User: What is the target, and where does the binder sit on it?

Advisor: The target is macrophage migration inhibitory factor from Acanthomorphata, the spiny-rayed fishes. The site combines its N-terminus, its C-terminal stretch and nearby loops and helices. All structures and binding effects discussed here are computed, not measured.

User: This is the target sequence: MPMFTVNTNVAKDAVPAAFLSEATSELAKALRKPAQYVAVQVNPDRMMVFGGKDDPCALCHLGSIGSISGSQEKYTKLLSGLLEKHLGISPDRVYISFEDMAAANVGWNNSTFG

And this is the starting design, an 84-residue minibinder: SEEDEKPLSEKQFEEEVERNIDSNKDLEPFFLREISKAAKSGTEEGKKMYKMLTKDYEELLRLFFEELPNLKERLEKGKKAGLN

Here is the predicted structure of the unmutated complex.
Amino acid sequence: MPMFTVNTNVAKDAVPAAFLSEATSELAKALRKPAQYVAVQVNPDRMMVFGGKDDPCALCHLGSIGSISGSQEKYTKLLSGLLEKHLGISPDRVYISFEDMAAANVGWNNSTFG
Amino acid sequence: SEEDEKPLSEKQFEEEVERNIDSNKDLEPFFLREISKAAKSGTEEGKKMYKMLTKDYEELLRLFFEELPNLKERLEKGKKAGLN
């Protein structure tokens, strides 16, 4: 049930083919959720600035049914590390918002997890 | 990761155990309900769903139980470091 979205000015052809699969497996391990319930989205080629500069940057969101509270710093380090490794984005040019979602507010398979 | 190996005080250990339990408890009712529905369906679609959901629930439990030894090891490191 983890949902990870990345918006970045990094070009599409500079996003490694392995980024989505590695982000999926690392998030499944870190949040302790089955990988088949993790969704990862990258939106490349975005018109973005960070601190008024157009150097590589990202605006990210991580939502999950639990596993957020008390762990946001850990996930910031993990996800910033993945963005630097795969996209060449410096950790000081990334914002990650976190959302702890109620199971009833997450729909899947014509129902909710609630 | 280095965060997952850091020594824990006794209080931090209890908080980590509680977080691990809370993460799992919100999803167990969903899996048990949907596995039950799939088992009752009697269709080929229901049989496929049953196999998928039972495998997924087993994975959720495996991830929960695999974390417990890690937390215990970090507690022992905290005791040796005098965190309590």

How do they meet?

Advisor: The binder's first helix lies across target residues Met1, Lys33, Tyr37, Ile65, Trp108 and Phe113. Its second helix runs past the target's Arg32 to Tyr37, and its acidic N-terminal loop reaches the target's Lys74 and Lys77. Each new design is compared with the working design, the best one so far.

User: What does S36A do in the first helix?

Advisor: It is predicted to impair binding. Neither the binder's Ser36 nor the alanine makes steady contact with the target, so the interface doesn't explain the loss. The starting sequence remains the working design.

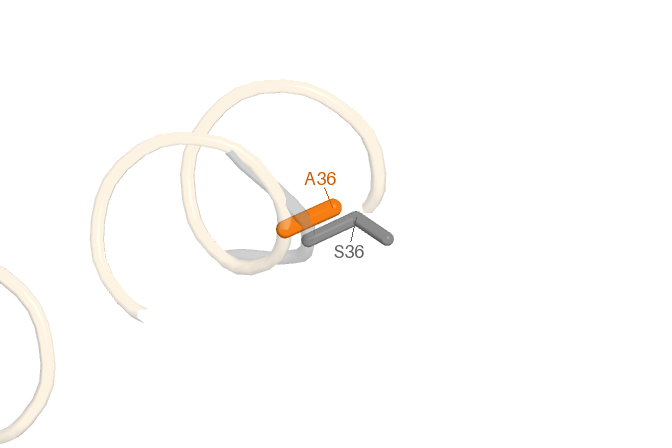
S36A, with no target residue near enough to draw; close-ups show the old side chain in gray, the new in orange and target residues in blue. Dashes in these pictures mark polar contacts in a single prediction; a bond that most other predictions lack is treated as absent in the text.

User: And F31I, in the same helix?

Advisor: Predicted affinity falls, and the mutation is dropped. The binder's Phe31 packs against the target's Met1 and Tyr37, whereas the isoleucine design cannot be placed reliably. Isoleucine is also hydrophobic, but it is shorter and branched, so it may not fill the space a flat ring does.

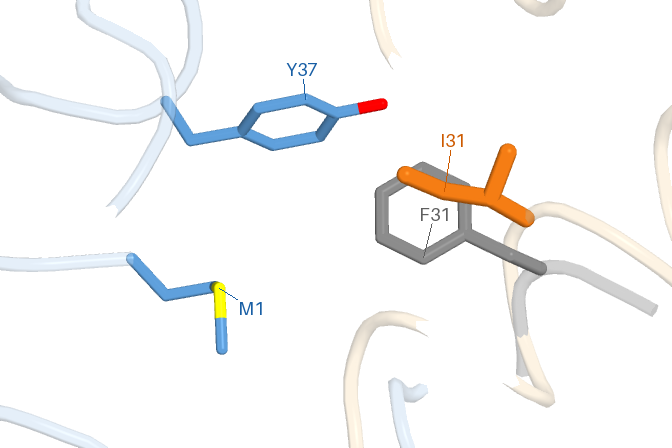
F31I beside the target's Met1 and Tyr37.

User: What about F30R+E67L?

Advisor: The pair is predicted to be very damaging and is discarded. The binder's Phe30 rests on the target's Trp108 and Phe113, while its Glu67, in the second helix, forms a salt bridge with the target's Arg32. With both replaced, the binding geometry is uncertain. Putting a charge on an aromatic patch could hurt, as could removing a charge pair, and this design can't separate the two.

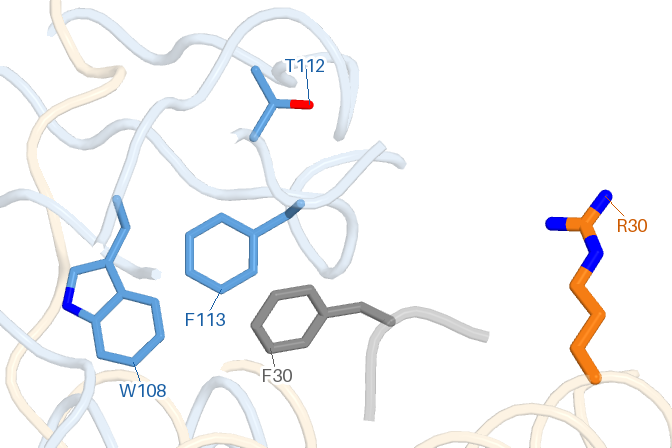
F30R, with the variant laid onto the earlier design's pose, near the target's Trp108, Thr112 and Phe113.

User: How does L27A fare?

Advisor: It is predicted to diminish binding sharply, so leucine stays. The binder's Leu27, in the first helix, nestles among the target's Met1, Lys33, Ile65 and Phe113. No dependable arrangement emerges with alanine, whose methyl group probably leaves that largely hydrophobic space unfilled.

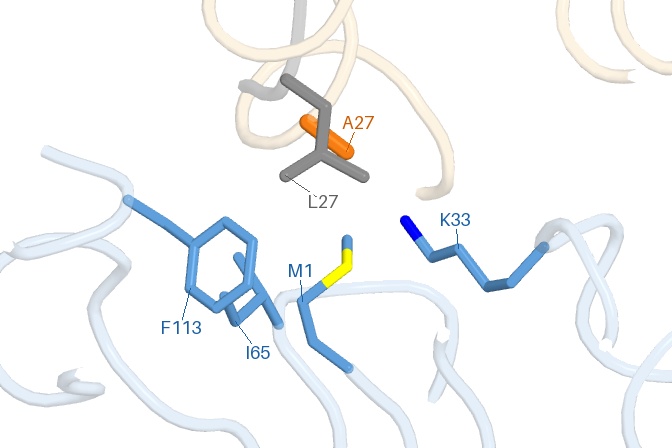
L27A among the target's Met1, Lys33, Ile65 and Phe113.

User: What happens with R33N?

Advisor: It is predicted to be tolerated, with no gain to carry forward. From the first helix, the binder's Arg33 hydrogen-bonds to the backbone of the target's Thr112 and Gly114. The shorter asparagine makes no lasting contact, which suggests those bonds add little, perhaps because water can replace them.

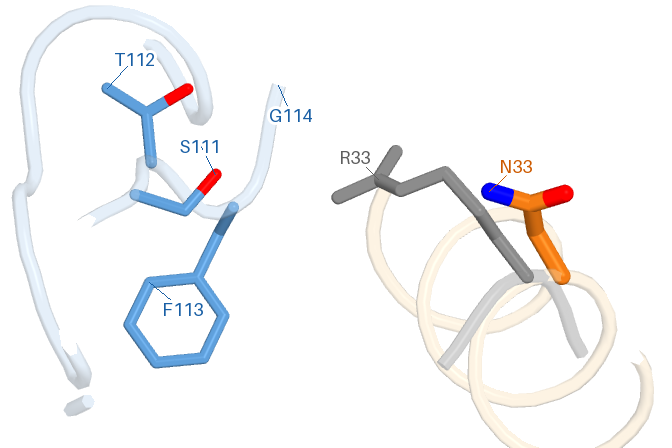
R33N by the target's Ser111, Thr112, Phe113 and Gly114.

User: And P69E, in the second helix?

Advisor: It is predicted to boost binding, and this becomes the working design. Neither the binder's Pro69 nor the glutamate touches the target consistently, so contacts offer no explanation. Replacing proline restores a backbone NH and might steady the helix.

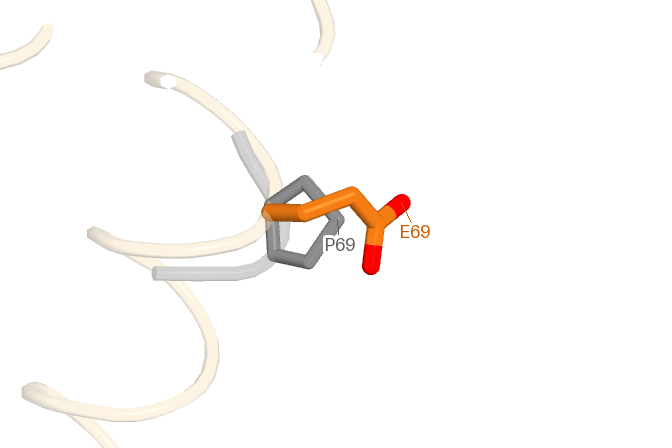
P69E, with no target residue close enough to be drawn.

User: What does L53I do in that helix?

Advisor: Predicted affinity falls, so the working design keeps Leu53. Both side chains only graze the target's Tyr37, but the binder's neighboring Met52 loses its packing on the target's Trp108. Isoleucine branches close to the backbone and may shift the helix locally.

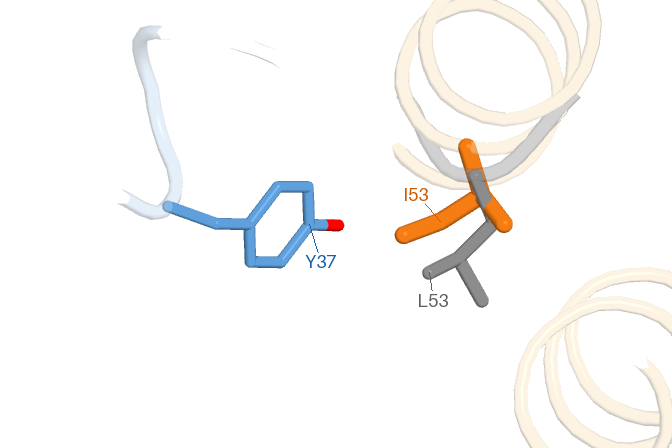
L53I near the target's Tyr37.

User: How about D26N, in the first helix?

Advisor: Predicted affinity is about level, and the mutation isn't adopted. The binder's Asp26 brushes the target's Ala103 and Phe113, while asparagine brushes Ile65, Gly66 and Ala103. The binder's Arg33 also picks up a hydrogen bond to the target's Thr112 backbone. The negative charge seems dispensable at such a glancing position.

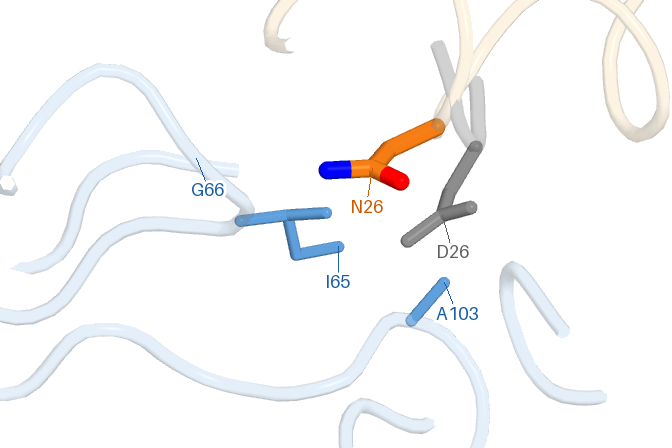
D26N near the target's Ile65, Gly66 and Ala103.

User: And L60M?

Advisor: This is predicted to be tolerated, leaving the working design unchanged. In that design, Leu60 of the second helix lightly touches the target's Arg32, Lys33 and Pro34. Methionine settles against Pro34, and either nonpolar side chain appears adequate for covering the proline ring.

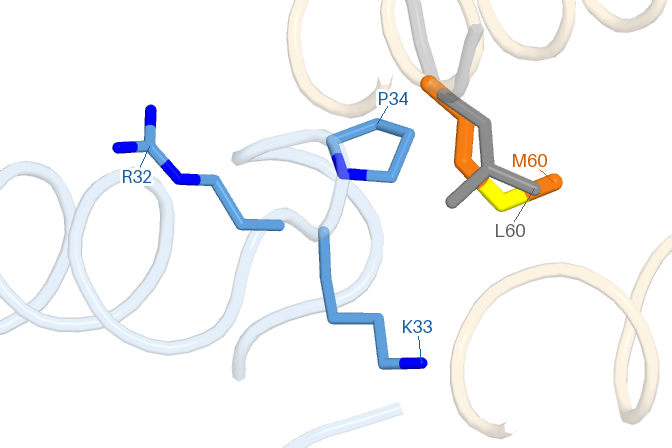
L60M beside the target's Arg32, Lys33 and Pro34.

User: What comes of M52K+L61K, both in the second helix?

Advisor: Together they are predicted to leave binding about the same, and the pair is set aside. Lysine at binder position 52 packs on the target's Trp108 as methionine does, plausibly because its long carbon chain can lie along the ring. Position 61 has no stable target contact with either residue.

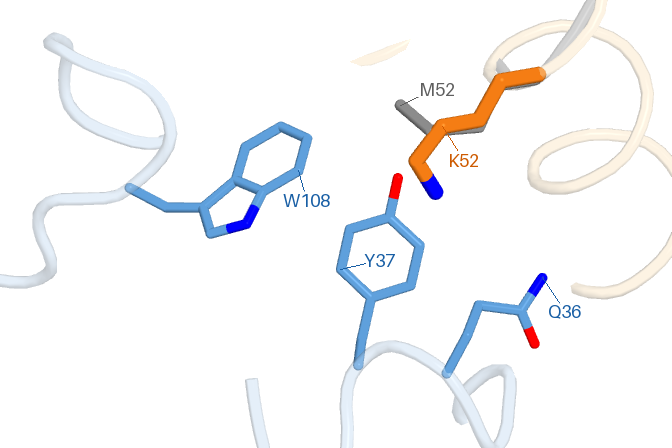
M52K with the target's Gln36, Tyr37 and Trp108.

User: What about R19K, in the first helix?

Advisor: It is predicted to impair binding severely, so arginine stays. The binder's Arg19 packs against the target's Gly70. Lysine keeps that contact and adds a hydrogen bond to the Gly70 backbone, but the binder's Met52 comes off the target's Trp108. Arginine's broad, flat tip may seat the binder better, though the contacts don't fully explain so large a loss.

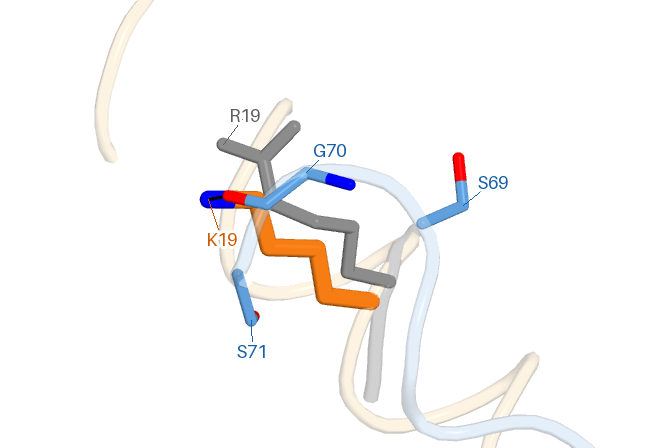
R19K by the target's Ser69, Gly70 and Ser71.

User: How does F31Y compare?

Advisor: Predicted affinity falls steeply, and the mutation is rejected. Where the binder's Phe31 packs on the target's Met1 and Tyr37, tyrosine yields no trustworthy model of the complex. Its hydroxyl may be crowded or buried without a partner. Together with F31I, this suggests a space that needs both the shape and the nonpolar edge of phenylalanine.

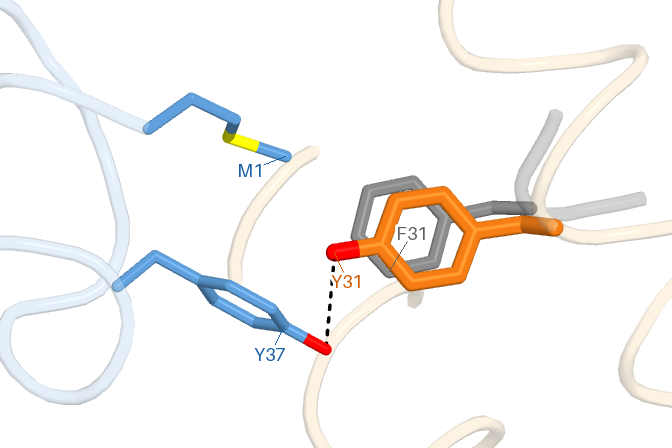
F31Y beside the target's Met1 and Tyr37.

User: And F13Y+M52K?

Advisor: The pair is predicted to be advantageous, and both mutations enter the working design. Binder position 13, in the first helix, has no steady target contact before or after. Lys52 takes over methionine's packing on the target's Trp108, and the binder's Arg33 gains a hydrogen bond to the target's Thr112 backbone. That bond also appears with D26N without benefit, so the contacts leave the gain unexplained. Neither mutation is tested alone, so neither gets the credit.

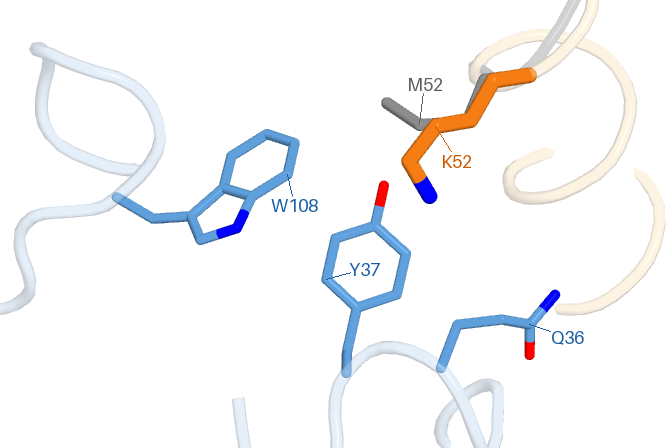
M52K near the target's Gln36, Tyr37 and Trp108.

User: What does K51E do in the second helix?

Advisor: Its predicted effect is about neutral, and it isn't kept. Binder position 51 stays clear of steady target contact with either charge. The salt bridge from the binder's Asp4 to the target's Lys74 disappears, hinting that this link matters little.

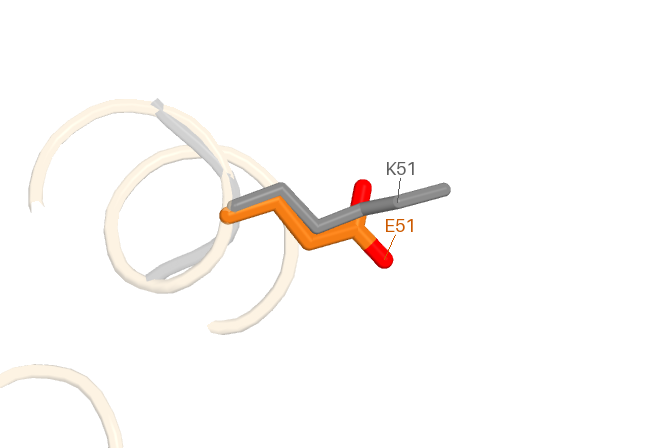
K51E, with no target residue within drawing range.

User: What about L27Q?

Advisor: It is predicted to be highly damaging, and Leu27 is retained. In the working design, this leucine packs on the target's Met1, Lys33 and Ile65. Glutamine still meets Met1 and Lys33, even hydrogen-bonding to the latter, but loses Ile65. The binder's Ser23 also loses its backbone hydrogen bond to the target's Lys33 and its packing on Ser67. Taken with L27A, this points to a need for both bulk and hydrophobicity.

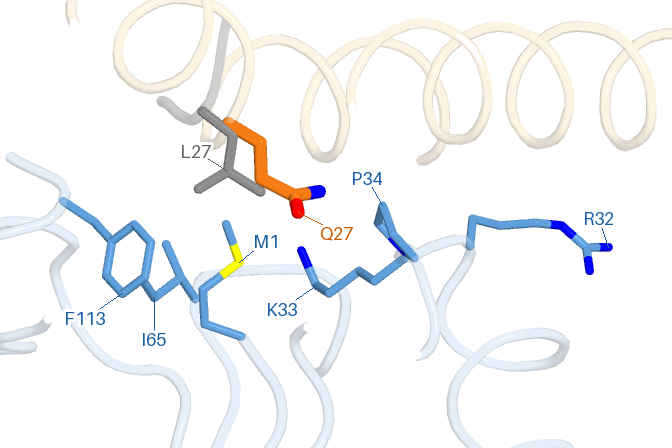
L27Q among the target's Met1, Lys33, Ile65 and Phe113.

User: And E14K, in the first helix?

Advisor: Predicted affinity rises, so the mutation joins the working design. Neither the binder's Glu14 nor the lysine engages the target steadily. The reversal might ease repulsion in a glutamate-rich stretch of the binder, but no interface contact accounts for the gain.

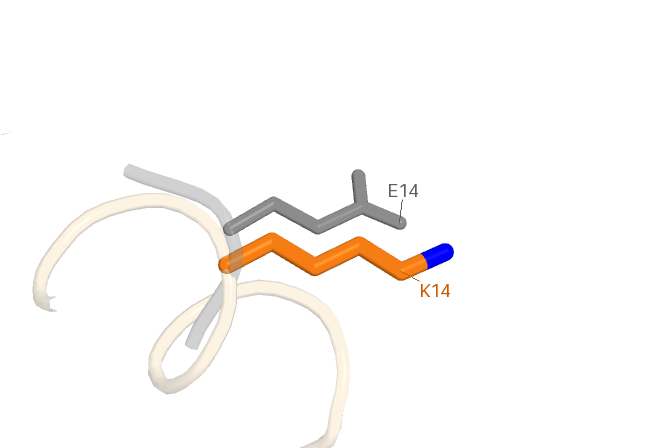
E14K, with no target residue near enough to show.

User: How does D56S fare?

Advisor: It is predicted to diminish binding, so aspartate remains. From the second helix, the binder's Asp56 packs on and hydrogen-bonds to the target's Gln36 and Tyr37. Serine keeps the bond to Gln36 and the packing on Tyr37, but loses the rest. It is probably too short to engage both partners as the carboxylate does.

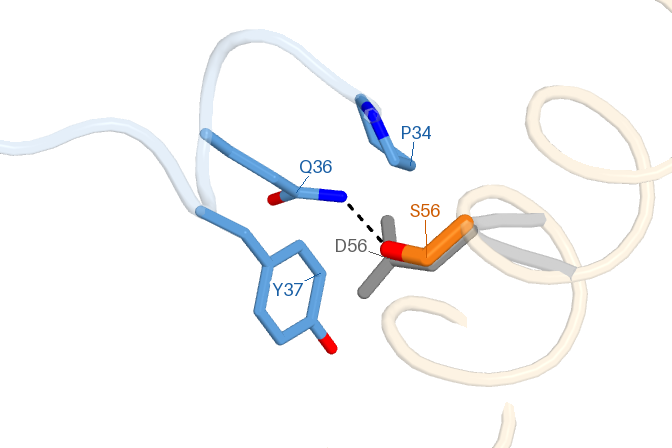
D56S with the target's Pro34, Gln36 and Tyr37.

User: What happens with S23P?

Advisor: Predicted affinity falls heavily, and the mutation is left out. The binder's Ser23 makes a backbone hydrogen bond to the target's Lys33 and packs on Ser67. Proline loses both and leans on the target's Gly66 instead. The binder's Leu27 and Phe30 gain packing on the target's Phe113 and Thr112, respectively, without making up the loss. Proline likely distorts the first helix where it meets the target.

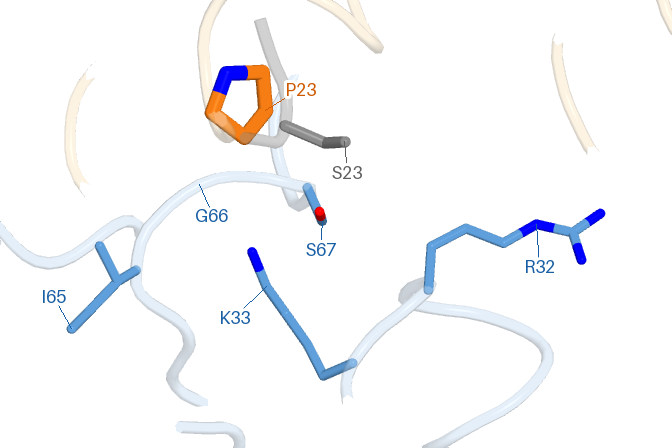
S23P near the target's Lys33, Ile65, Gly66 and Ser67.

User: Which design is best overall?

Advisor: The one carrying F13Y+E14K+M52K+P69E. It is predicted to improve binding greatly over the start, and its interface is modelled with confidence. Of the mutated residues, only Lys52 makes steady contact with the target.

Its sequence is: SEEDEKPLSEKQYKEEVERNIDSNKDLEPFFLREISKAAKSGTEEGKKMYKKLTKDYEELLRLFFEELENLKERLEKGKKAGLN

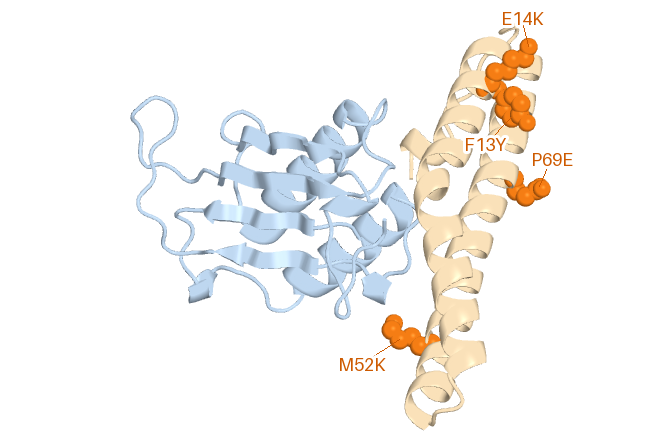
The final complex, with the target in pale blue, the binder in pale orange and the side chains that differ from the start as orange spheres.

User: So what does this target want from a binder?

Advisor: The predictions favor a hydrophobic center, with binder Leu27 against the target's Met1, Lys33 and Ile65, and binder Phe31 against Met1 and Tyr37. Binder Phe30 on the target's Trp108 and Phe113 also looks worth keeping, though it is only changed together with Glu67.

Around that center, they favor binder Arg19 at the target's Gly70, Ser23 with its backbone bond to Lys33, and Asp56 engaging Gln36 and Tyr37. Binder position 52 accepts methionine or lysine against the target's Trp108, position 60 accepts leucine or methionine against Pro34, and positions 26 and 33 tolerate asparagine.

They disfavor shrinking Leu27 or making it polar, proline at position 23, a shorter side chain at 56, and even conservative swaps at 19, 31, 36 and 53. An added hydrogen bond is no guarantee of better predicted binding, and positions away from the interface deserve attention, since every accepted step involves one.